Target, a tRNA/rRNA methyltransferase SpoU type domain-containing protein from Myxococcia: MPLRPRPDRHVFPTLPRRPIRMVLDGVSYLPNIGTMFRLCDAFRVERLYVCGYDLEPHRRRLLSAAAGTVGWVPWESRPDALGVVRESREAGYTVAAIELAEGSVAPESMRTDAPMCLVIGAERHGVSAEVLSLADQLVEIPSDGFGGSINLTTAAAIVLYAASRGYPLPPDP

Starting design, a 67-residue minibinder: MSEFDSRRQSPEERRAVRRLAEELGRENGVPPAQTRILIVAARKLPPKDVPAFLREMIRILKEERRR

The two are predicted to dock like this:
């Protein structure tokens, strides 16, 4: 944990953020969404997109799960991830999908030569077929174990850390 | 999303999907790397829906390239 003071809550939203859009494709388990807010805060991503899940009925629980970060992490709800991904591609973002698949790369091997649209999918079925078909790269966490998949927020944290190395932030003022 | 459909492509279906995706990609100027991702994506769908899915996604990719 850094020793320097954290910036004022009203100043922090004006500080630069990494050109990474974080897209949740159908993620509906609130503790996971809350953790994604905290990760997007920690890695200072551009914006979090919560797609295909209506957060409004769950607002109080979300505030708790996100440890208050809803107040300063840029975010929005969208009806589906496909629209966000198409808009991002039109804006010059490359799409990376976190998916265990043939041809995927390890996080340290991701291309970071353009702004990134990073997609992670629902807990049970991953990234939707339409969204996956628009990915420019597939990223997976290498696993040498026998067990099944790791938690999506753990996978996202590892991938976000690796991605952040390709998009350094300027020093804080 | 109906991604919980447990029906998997058979080995024969996977080969047919690969052939169709590669043919459509070549005919429409889609790079081979993108065609490989389309094949992976199609594995999430019931086999009966795959041809229409491939044609639609290739149409979208082609439209983006023309901009």
């Amino acid at each position: 944990m850094p020793l320097r003071p954290r910036p004022d809550r009203h100043v922090f939203p004006t500080l630069p953020r990494r050109p990474i859009r974080m897209v949740l494709d159908g993620v509906s388990y609130l503790p996971n969404i809350g953790t994604m807010f905290r990760l997007c805060d920690a890695f200072r991503v551009e914006r979090l997109y919560v797609c295909g899940y209506d957060l409004e009925p769950h607002r109080r629980r979300l505030l708790s799960a996100a440890a208050g970060t809803v107040g300063w992490v840029p975010w929005e709800s969208r009806p589906d991830a496909l629209g966000v991904v198409r808009e991002s591609r039109e804006a010059g973002y490359t799409v990376a999908a976190i998916e265990l698949a043939e041809g995927s790369v390890a996080p340290e091997s991701m291309r970071t030569d353009a702004p990134m649209c990073l997609v992670i999918g629902a807990e049970r079925h991953g990234v939707s077929a339409e969204v996956l078909s628009l990915a420019d790269q597939l990223v997976e966490i290498p696993s040498d174990g026998f067990g099944g998949s790791i938690n999506l927020t753990t996978a996202a944290a590892i991938v976000l850390y690796a991605a952040s190395r390709g998009y350094p932030l300027p020093p804080d003022p | 999303m109906s991604e919980f459909d447990s029906r998997r492509q058979s080995p024969e279906e996977r080969r047919a999907v690969r052939r169709l995706a590669e043919e459509l990609g070549r005919e429409n100027g889609v790079p081979p790397a993108q065609t490989r991702i389309l094949i992976v994506a199609a594995r999430k769908l019931p086999p009966k829906d795959v041809p229409a899915f491939l044609r639609e996604m290739i149409r979208i990719l082609k439209e983006e390239r023309r901009r």

The site centres on the target's helical Ala129, Glu130, Leu132, Ser133 and Leu134, bordered by acidic Glu99, Glu102 and Asp136 and basic Arg86 and Arg89. The binder meets it mainly through helices 2 and 3. All structures and binding effects are computational predictions, with no experimental measurement behind them.

Each variant carries replacements in the binder and is compared with the baseline, the best design so far.

## Variant 1: p.Gln34Tyr

In the predictions, p.Gln34Tyr appears to compromise binding. On helix 2, glutamine hydrogen-bonds to the target backbone at Ser133 and Ala135. Tyrosine trades these bonds for packing and a hydrogen bond with target Asp136, apparently a poor exchange.

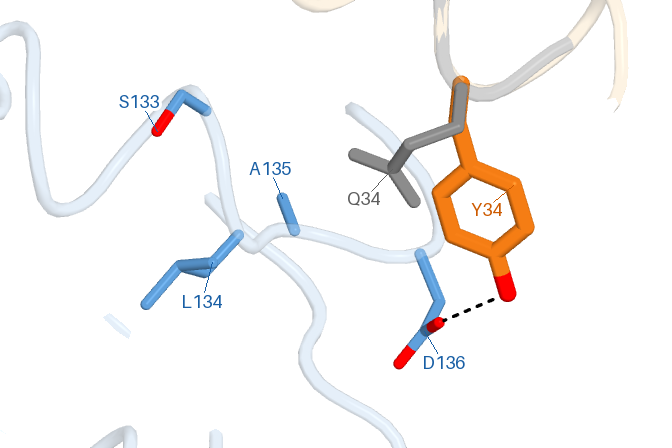
p.Gln34Tyr with target Ser133 to Asp136, showing the old side chain in gray, the new in orange and target residues in blue. These views use one predicted model apiece and draw its polar contacts as dashes; some don't hold up in repeat predictions, and the text doesn't count them.

## Variant 2: p.Gln34Arg

Predicted binding after p.Gln34Arg improves. Arginine keeps both backbone hydrogen bonds and adds a salt bridge to target Asp136, which probably outweighs the nearby positive charge of target Arg89. The replacement is carried forward.

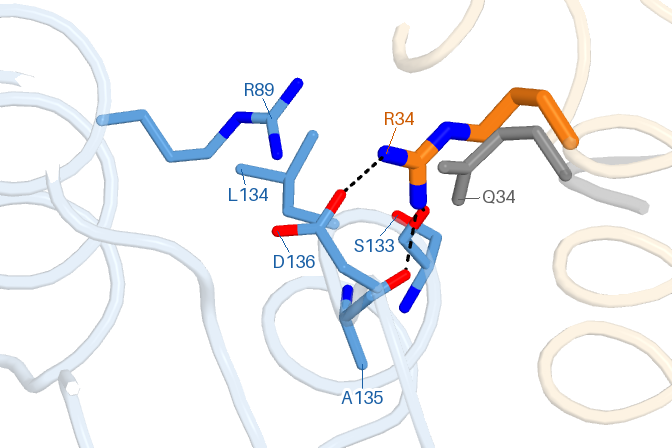
p.Gln34Arg with target Arg89 and Ser133 to Asp136.

## Variant 3: p.Glu64Leu

Following p.Glu64Leu, the binder is expected to bind more weakly. This helix 3 glutamate forms a salt bridge with target Arg89. Leucine rests against the arginine but cannot complement its charge.

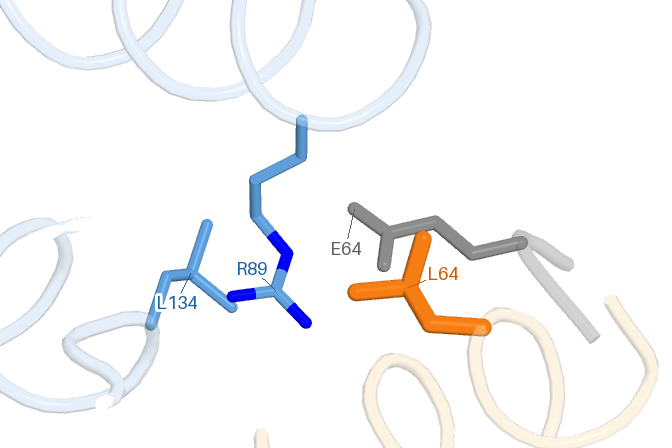
p.Glu64Leu with target Arg89 and Leu134.

## Variant 4: p.Glu3Lys

As modelled, p.Glu3Lys appears to boost binding, and it joins the baseline. Neither residue at this N-terminal loop position touches the target consistently, so the contacts do not explain the gain.

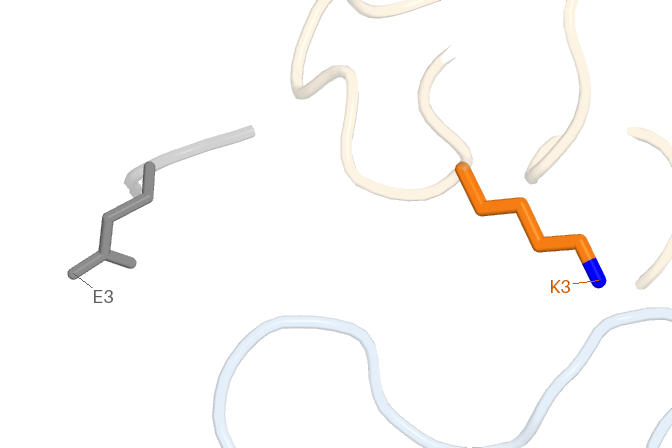
p.Glu3Lys, with the old binder laid onto the new pose and no target residue close enough to draw.

## Variant 5: p.Ala41Leu

Computed binding after p.Ala41Leu deteriorates sharply. The helix 2 alanine nestles against target Ala129, Leu132 and Ser133. With leucine, no reliable bound arrangement emerges, suggesting that the larger side chain has no room.

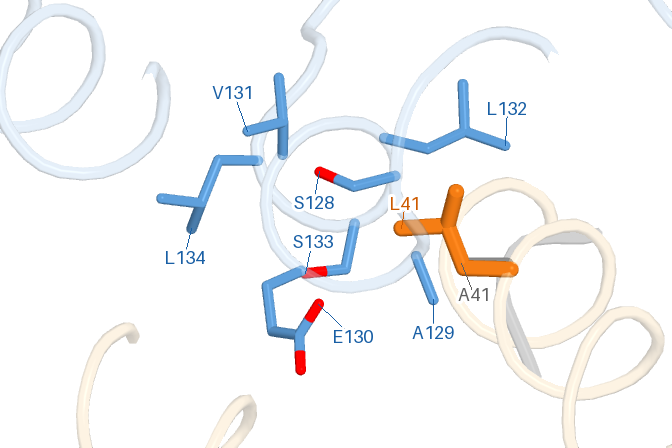
p.Ala41Leu laid onto the earlier design's pose, with target Ser128 to Leu134.

## Variant 6: p.Lys44Arg and p.Phe53Tyr

Following p.Lys44Arg and p.Phe53Tyr, predicted binding is much weaker. On helix 2, arginine preserves lysine's salt bridge to target Glu99 and hydrogen bonds to the His125 and Val127 backbone, but loses packing against Ala129. On helix 3, tyrosine retains the ring's contacts and adds hydrogen bonds to target Ala129 and Ser133. Binder Arg34 and Ile37, however, lose contacts with Ser133. The new groups may disturb the fit, though their effects cannot be separated.

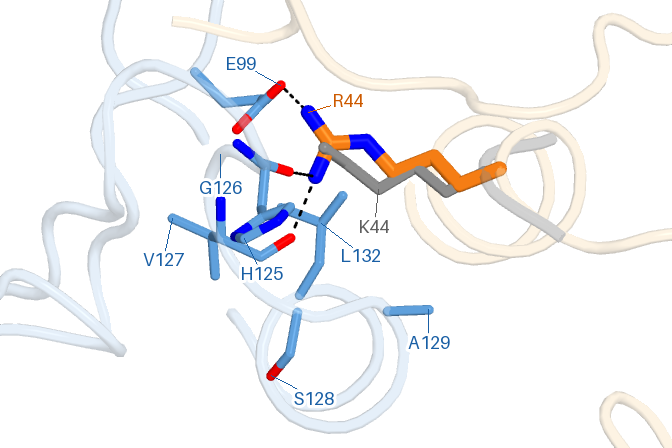
p.Lys44Arg with target Glu99, His125 to Ala129, and Leu132.

## Variant 7: p.Leu38Met

In the predictions, p.Leu38Met appears to weaken binding. Leucine on helix 2 lies against target Ser133, whereas the more flexible methionine finds no lasting contact. Other contacts also lapse, including binder Arg67's salt bridge to target Glu90.

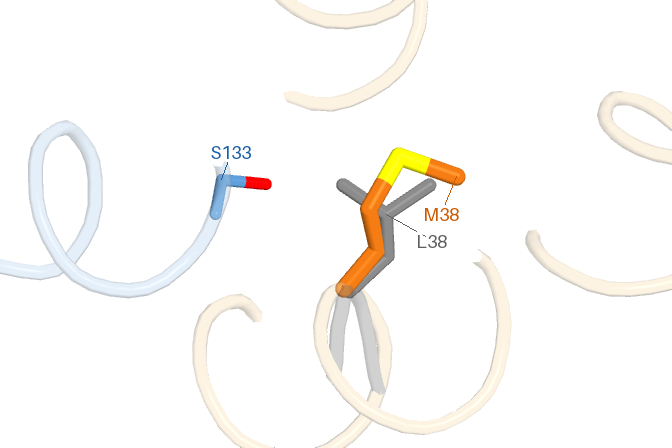
p.Leu38Met with target Ser133.

## Variant 8: p.Val40Asn

Modelled binding after p.Val40Asn deteriorates. Asparagine keeps the helix 2 valine's contacts with target Ala101 and Leu138 and adds a hydrogen bond to the Glu102 backbone. That bond may not repay the cost of placing an amide against nonpolar neighbours.

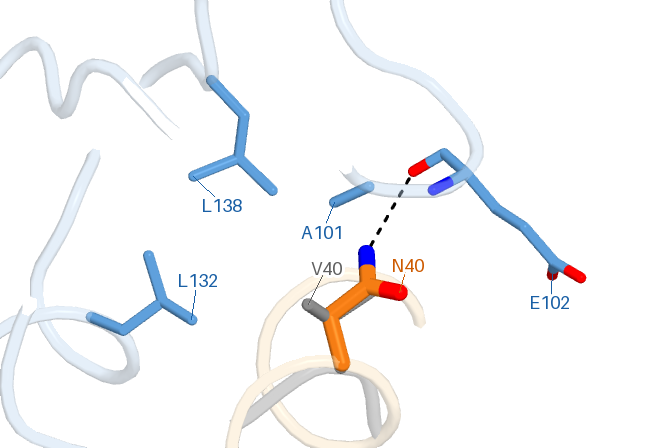
p.Val40Asn with target Ala101, Glu102, Leu132 and Leu138.

## Variant 9: p.Glu64Trp

Following p.Glu64Trp, the binder is predicted to bind more weakly. Tryptophan spreads over target Arg86, Arg89 and Leu134 but forfeits the Arg89 salt bridge. As with leucine, packing seems a poor substitute for charge pairing.

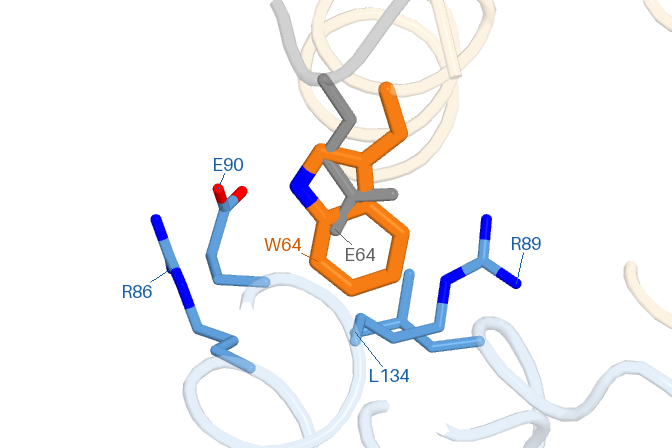
p.Glu64Trp with target Arg86, Arg89, Glu90 and Leu134.

## Variant 10: p.Val40Ala and p.Met57Arg

As computed, p.Val40Ala with p.Met57Arg appears neutral. Alanine only grazes valine's former partners. On helix 3, methionine covers target Glu130, Ser133 and Leu134, while arginine keeps only Ser133 and approaches the like-charged Arg86. These mostly reduced contacts leave the outcome unexplained, and the baseline stands.

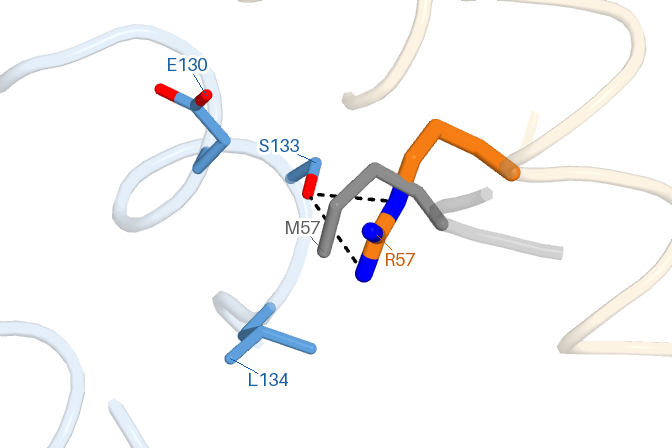
p.Met57Arg with target Glu130, Ser133 and Leu134.

## Variant 11: p.Glu64Ala

Predicted binding after p.Glu64Ala declines. Alanine gives up the salt bridge to target Arg89 and makes no stable contact. Small and large uncharged residues all fall short here, pointing to the carboxylate as the useful feature.

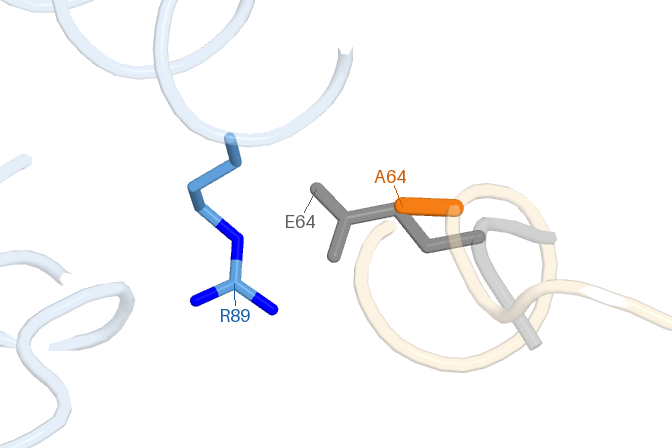
p.Glu64Ala with target Arg89.

## Variant 12: p.Ala41Met

Following p.Ala41Met, the binder is expected to bind far more weakly. Alanine fits against target Ala129, Leu132 and Ser133, but the methionine variant cannot be placed with confidence. Even a flexible chain seems too large here.

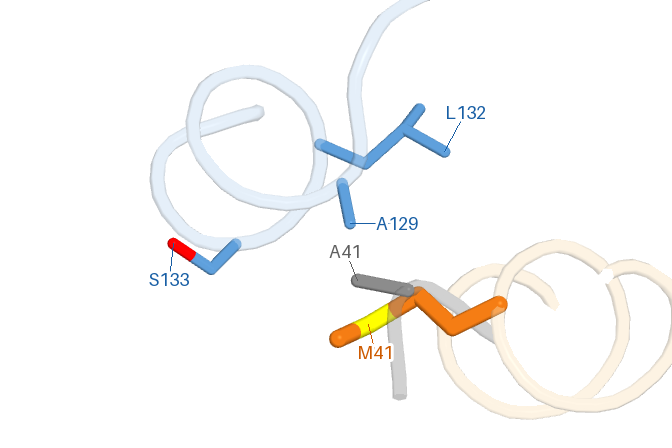
p.Ala41Met with target Ala129, Leu132 and Ser133.

## Variant 13: p.Lys44Ser

As modelled, p.Lys44Ser appears to compromise binding. Serine merely brushes target Ala129, losing the Glu99 salt bridge and the bonds to the His125 and Val127 backbone. Reaching these partners probably takes a long, positively charged side chain.

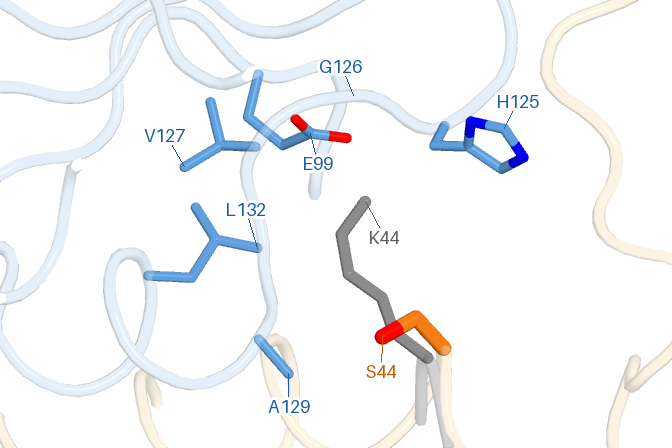
p.Lys44Ser with target Glu99, His125 to Val127, Ala129 and Leu132.

## Variant 14: p.Arg18Lys

Computed binding after p.Arg18Lys remains comparable. The helix 1 arginine forms a salt bridge with target Glu102, while lysine makes no persistent contact, so that bridge seems dispensable. The baseline keeps arginine.

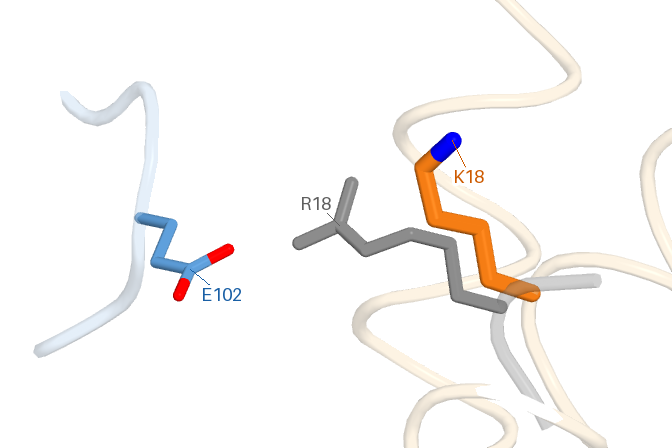
p.Arg18Lys with target Glu102.

## Variant 15: p.Arg34Leu and p.Glu64Lys

Following p.Arg34Leu and p.Glu64Lys, predicted binding is far weaker. Leucine cannot reproduce arginine's bonds to target Ser133, Ala135 and Asp136, and lysine puts a positive charge where glutamate paired with target Arg89. Both new residues scarcely reach the target, and their shares of the loss are unresolved.

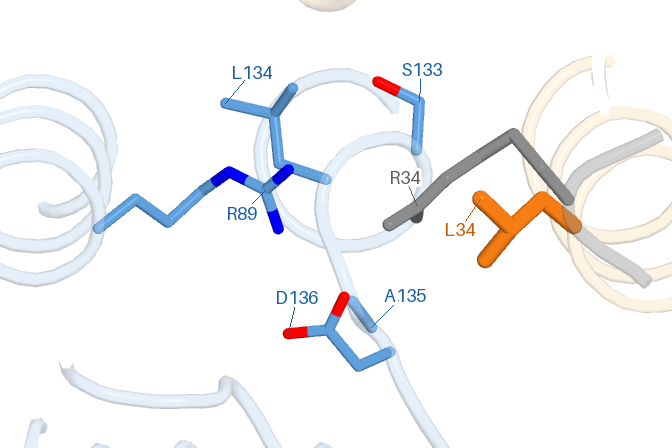
p.Arg34Leu with target Arg89 and Ser133 to Asp136.

## Variant 16: p.Phe4Trp and p.Asp5Lys

In the predictions, p.Phe4Trp with p.Asp5Lys appears to boost binding. In the N-terminal loop, phenylalanine lies against target His125, whereas tryptophan lies against Glu130, which also gains a hydrogen bond from binder Ser2. Position 5 has no stable contact before or after. A repositioned loop may explain the gain, but neither replacement can be credited alone. Both are carried forward.

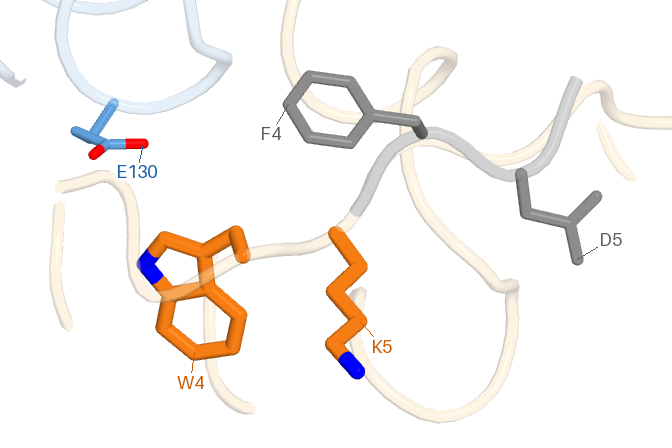
p.Phe4Trp and p.Asp5Lys with target Glu130, the old binder laid onto the new pose.

## Variant 17: p.Arg43Met and p.Phe53Tyr

Modelled binding after p.Arg43Met and p.Phe53Tyr deteriorates greatly. Methionine on helix 2 loses arginine's marginal contact with target Glu102. Tyrosine exchanges packing against target Ala129 and Glu130 for a hydrogen bond to the Ala129 backbone, and binder Ser2 and Trp4 release Glu130. Tyrosine also accompanies the large loss in variant 6, making it suspect, but it is never tested alone.

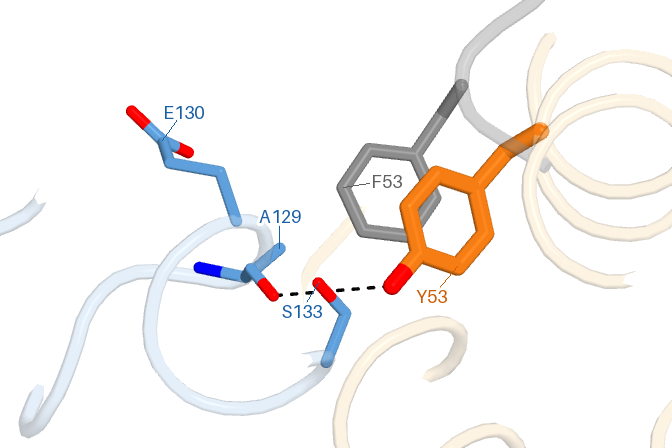
p.Phe53Tyr with target Ala129, Glu130 and Ser133.

## Variant 18: p.Ile37Thr

Following p.Ile37Thr, the binder is expected to bind much more weakly. The helix 2 isoleucine spans target Ser133 and Asp136, while the smaller, polar threonine reaches only Ser133. Binder Ser2 and Trp4 also lose target Glu130. Nonpolar bulk seems important here, despite contacts gained elsewhere.

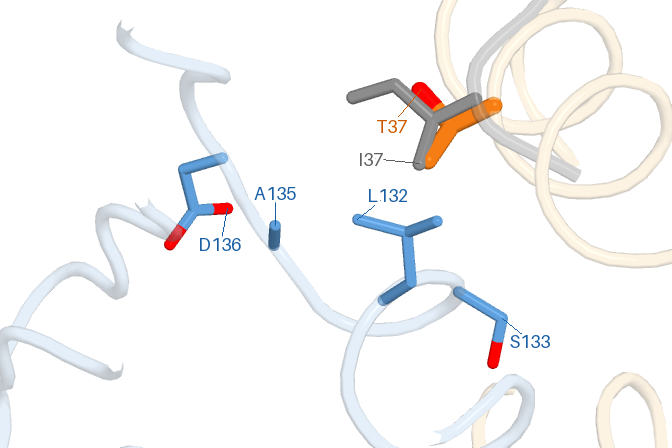
p.Ile37Thr with target Leu132, Ser133, Ala135 and Asp136.

## Variant 19: p.Leu61Lys

As computed, p.Leu61Lys appears to compromise binding severely. The helix 3 leucine makes a hydrophobic contact with target Leu134, whereas lysine brings a positive charge near target Arg89. Binder Arg34 also loses its salt bridge to target Asp136. Lost packing and repulsion probably both contribute.

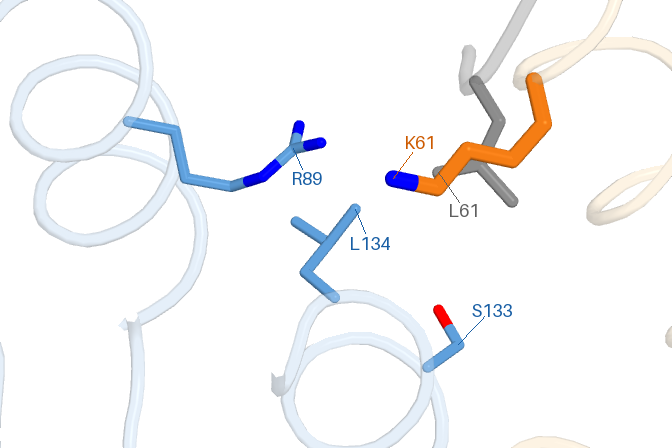
p.Leu61Lys with target Arg89, Ser133 and Leu134.

## Final design and target preferences

The best design is variant 16, which combines p.Glu3Lys, p.Phe4Trp, p.Asp5Lys and p.Gln34Arg. Its interface is modelled with confidence, and its predicted binding is far better than that of the starting design.

Final sequence: MSKWKSRRQSPEERRAVRRLAEELGRENGVPPARTRILIVAARKLPPKDVPAFLREMIRILKEERRR

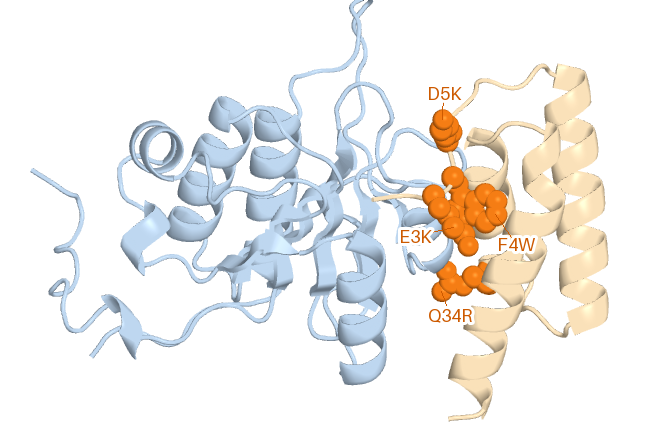
The final complex, with the target in pale blue, the binder in pale orange and side chains that differ from the start as orange spheres.

At the centre of the interface, the predictions favor a closely fitted nonpolar binder surface over target Ala129 to Leu134: a small alanine at 41, isoleucine at 37, leucines at 38 and 61 and, less certainly, phenylalanine at 53. Around it they favor matched charges, with binder Arg34 facing target Asp136, binder Lys44 facing target Glu99, and binder Glu64 facing target Arg89. The first two also hydrogen-bond to the target backbone. In the binder's N-terminal loop, they favor Lys3 and the pairing of Trp4 with Lys5, although neither lysine has a steady target contact.

The binder appears to tolerate lysine at 18, and alanine at 40 together with arginine at 57. The predictions argue against bulk at 41, threonine at 37, asparagine at 40, positive charge at 61, a short side chain at 44 and loss of the acid at 64. Added hydrogen bonds or broader packing do not by themselves ensure better predicted binding, so the existing fit and charge pairs are worth preserving first.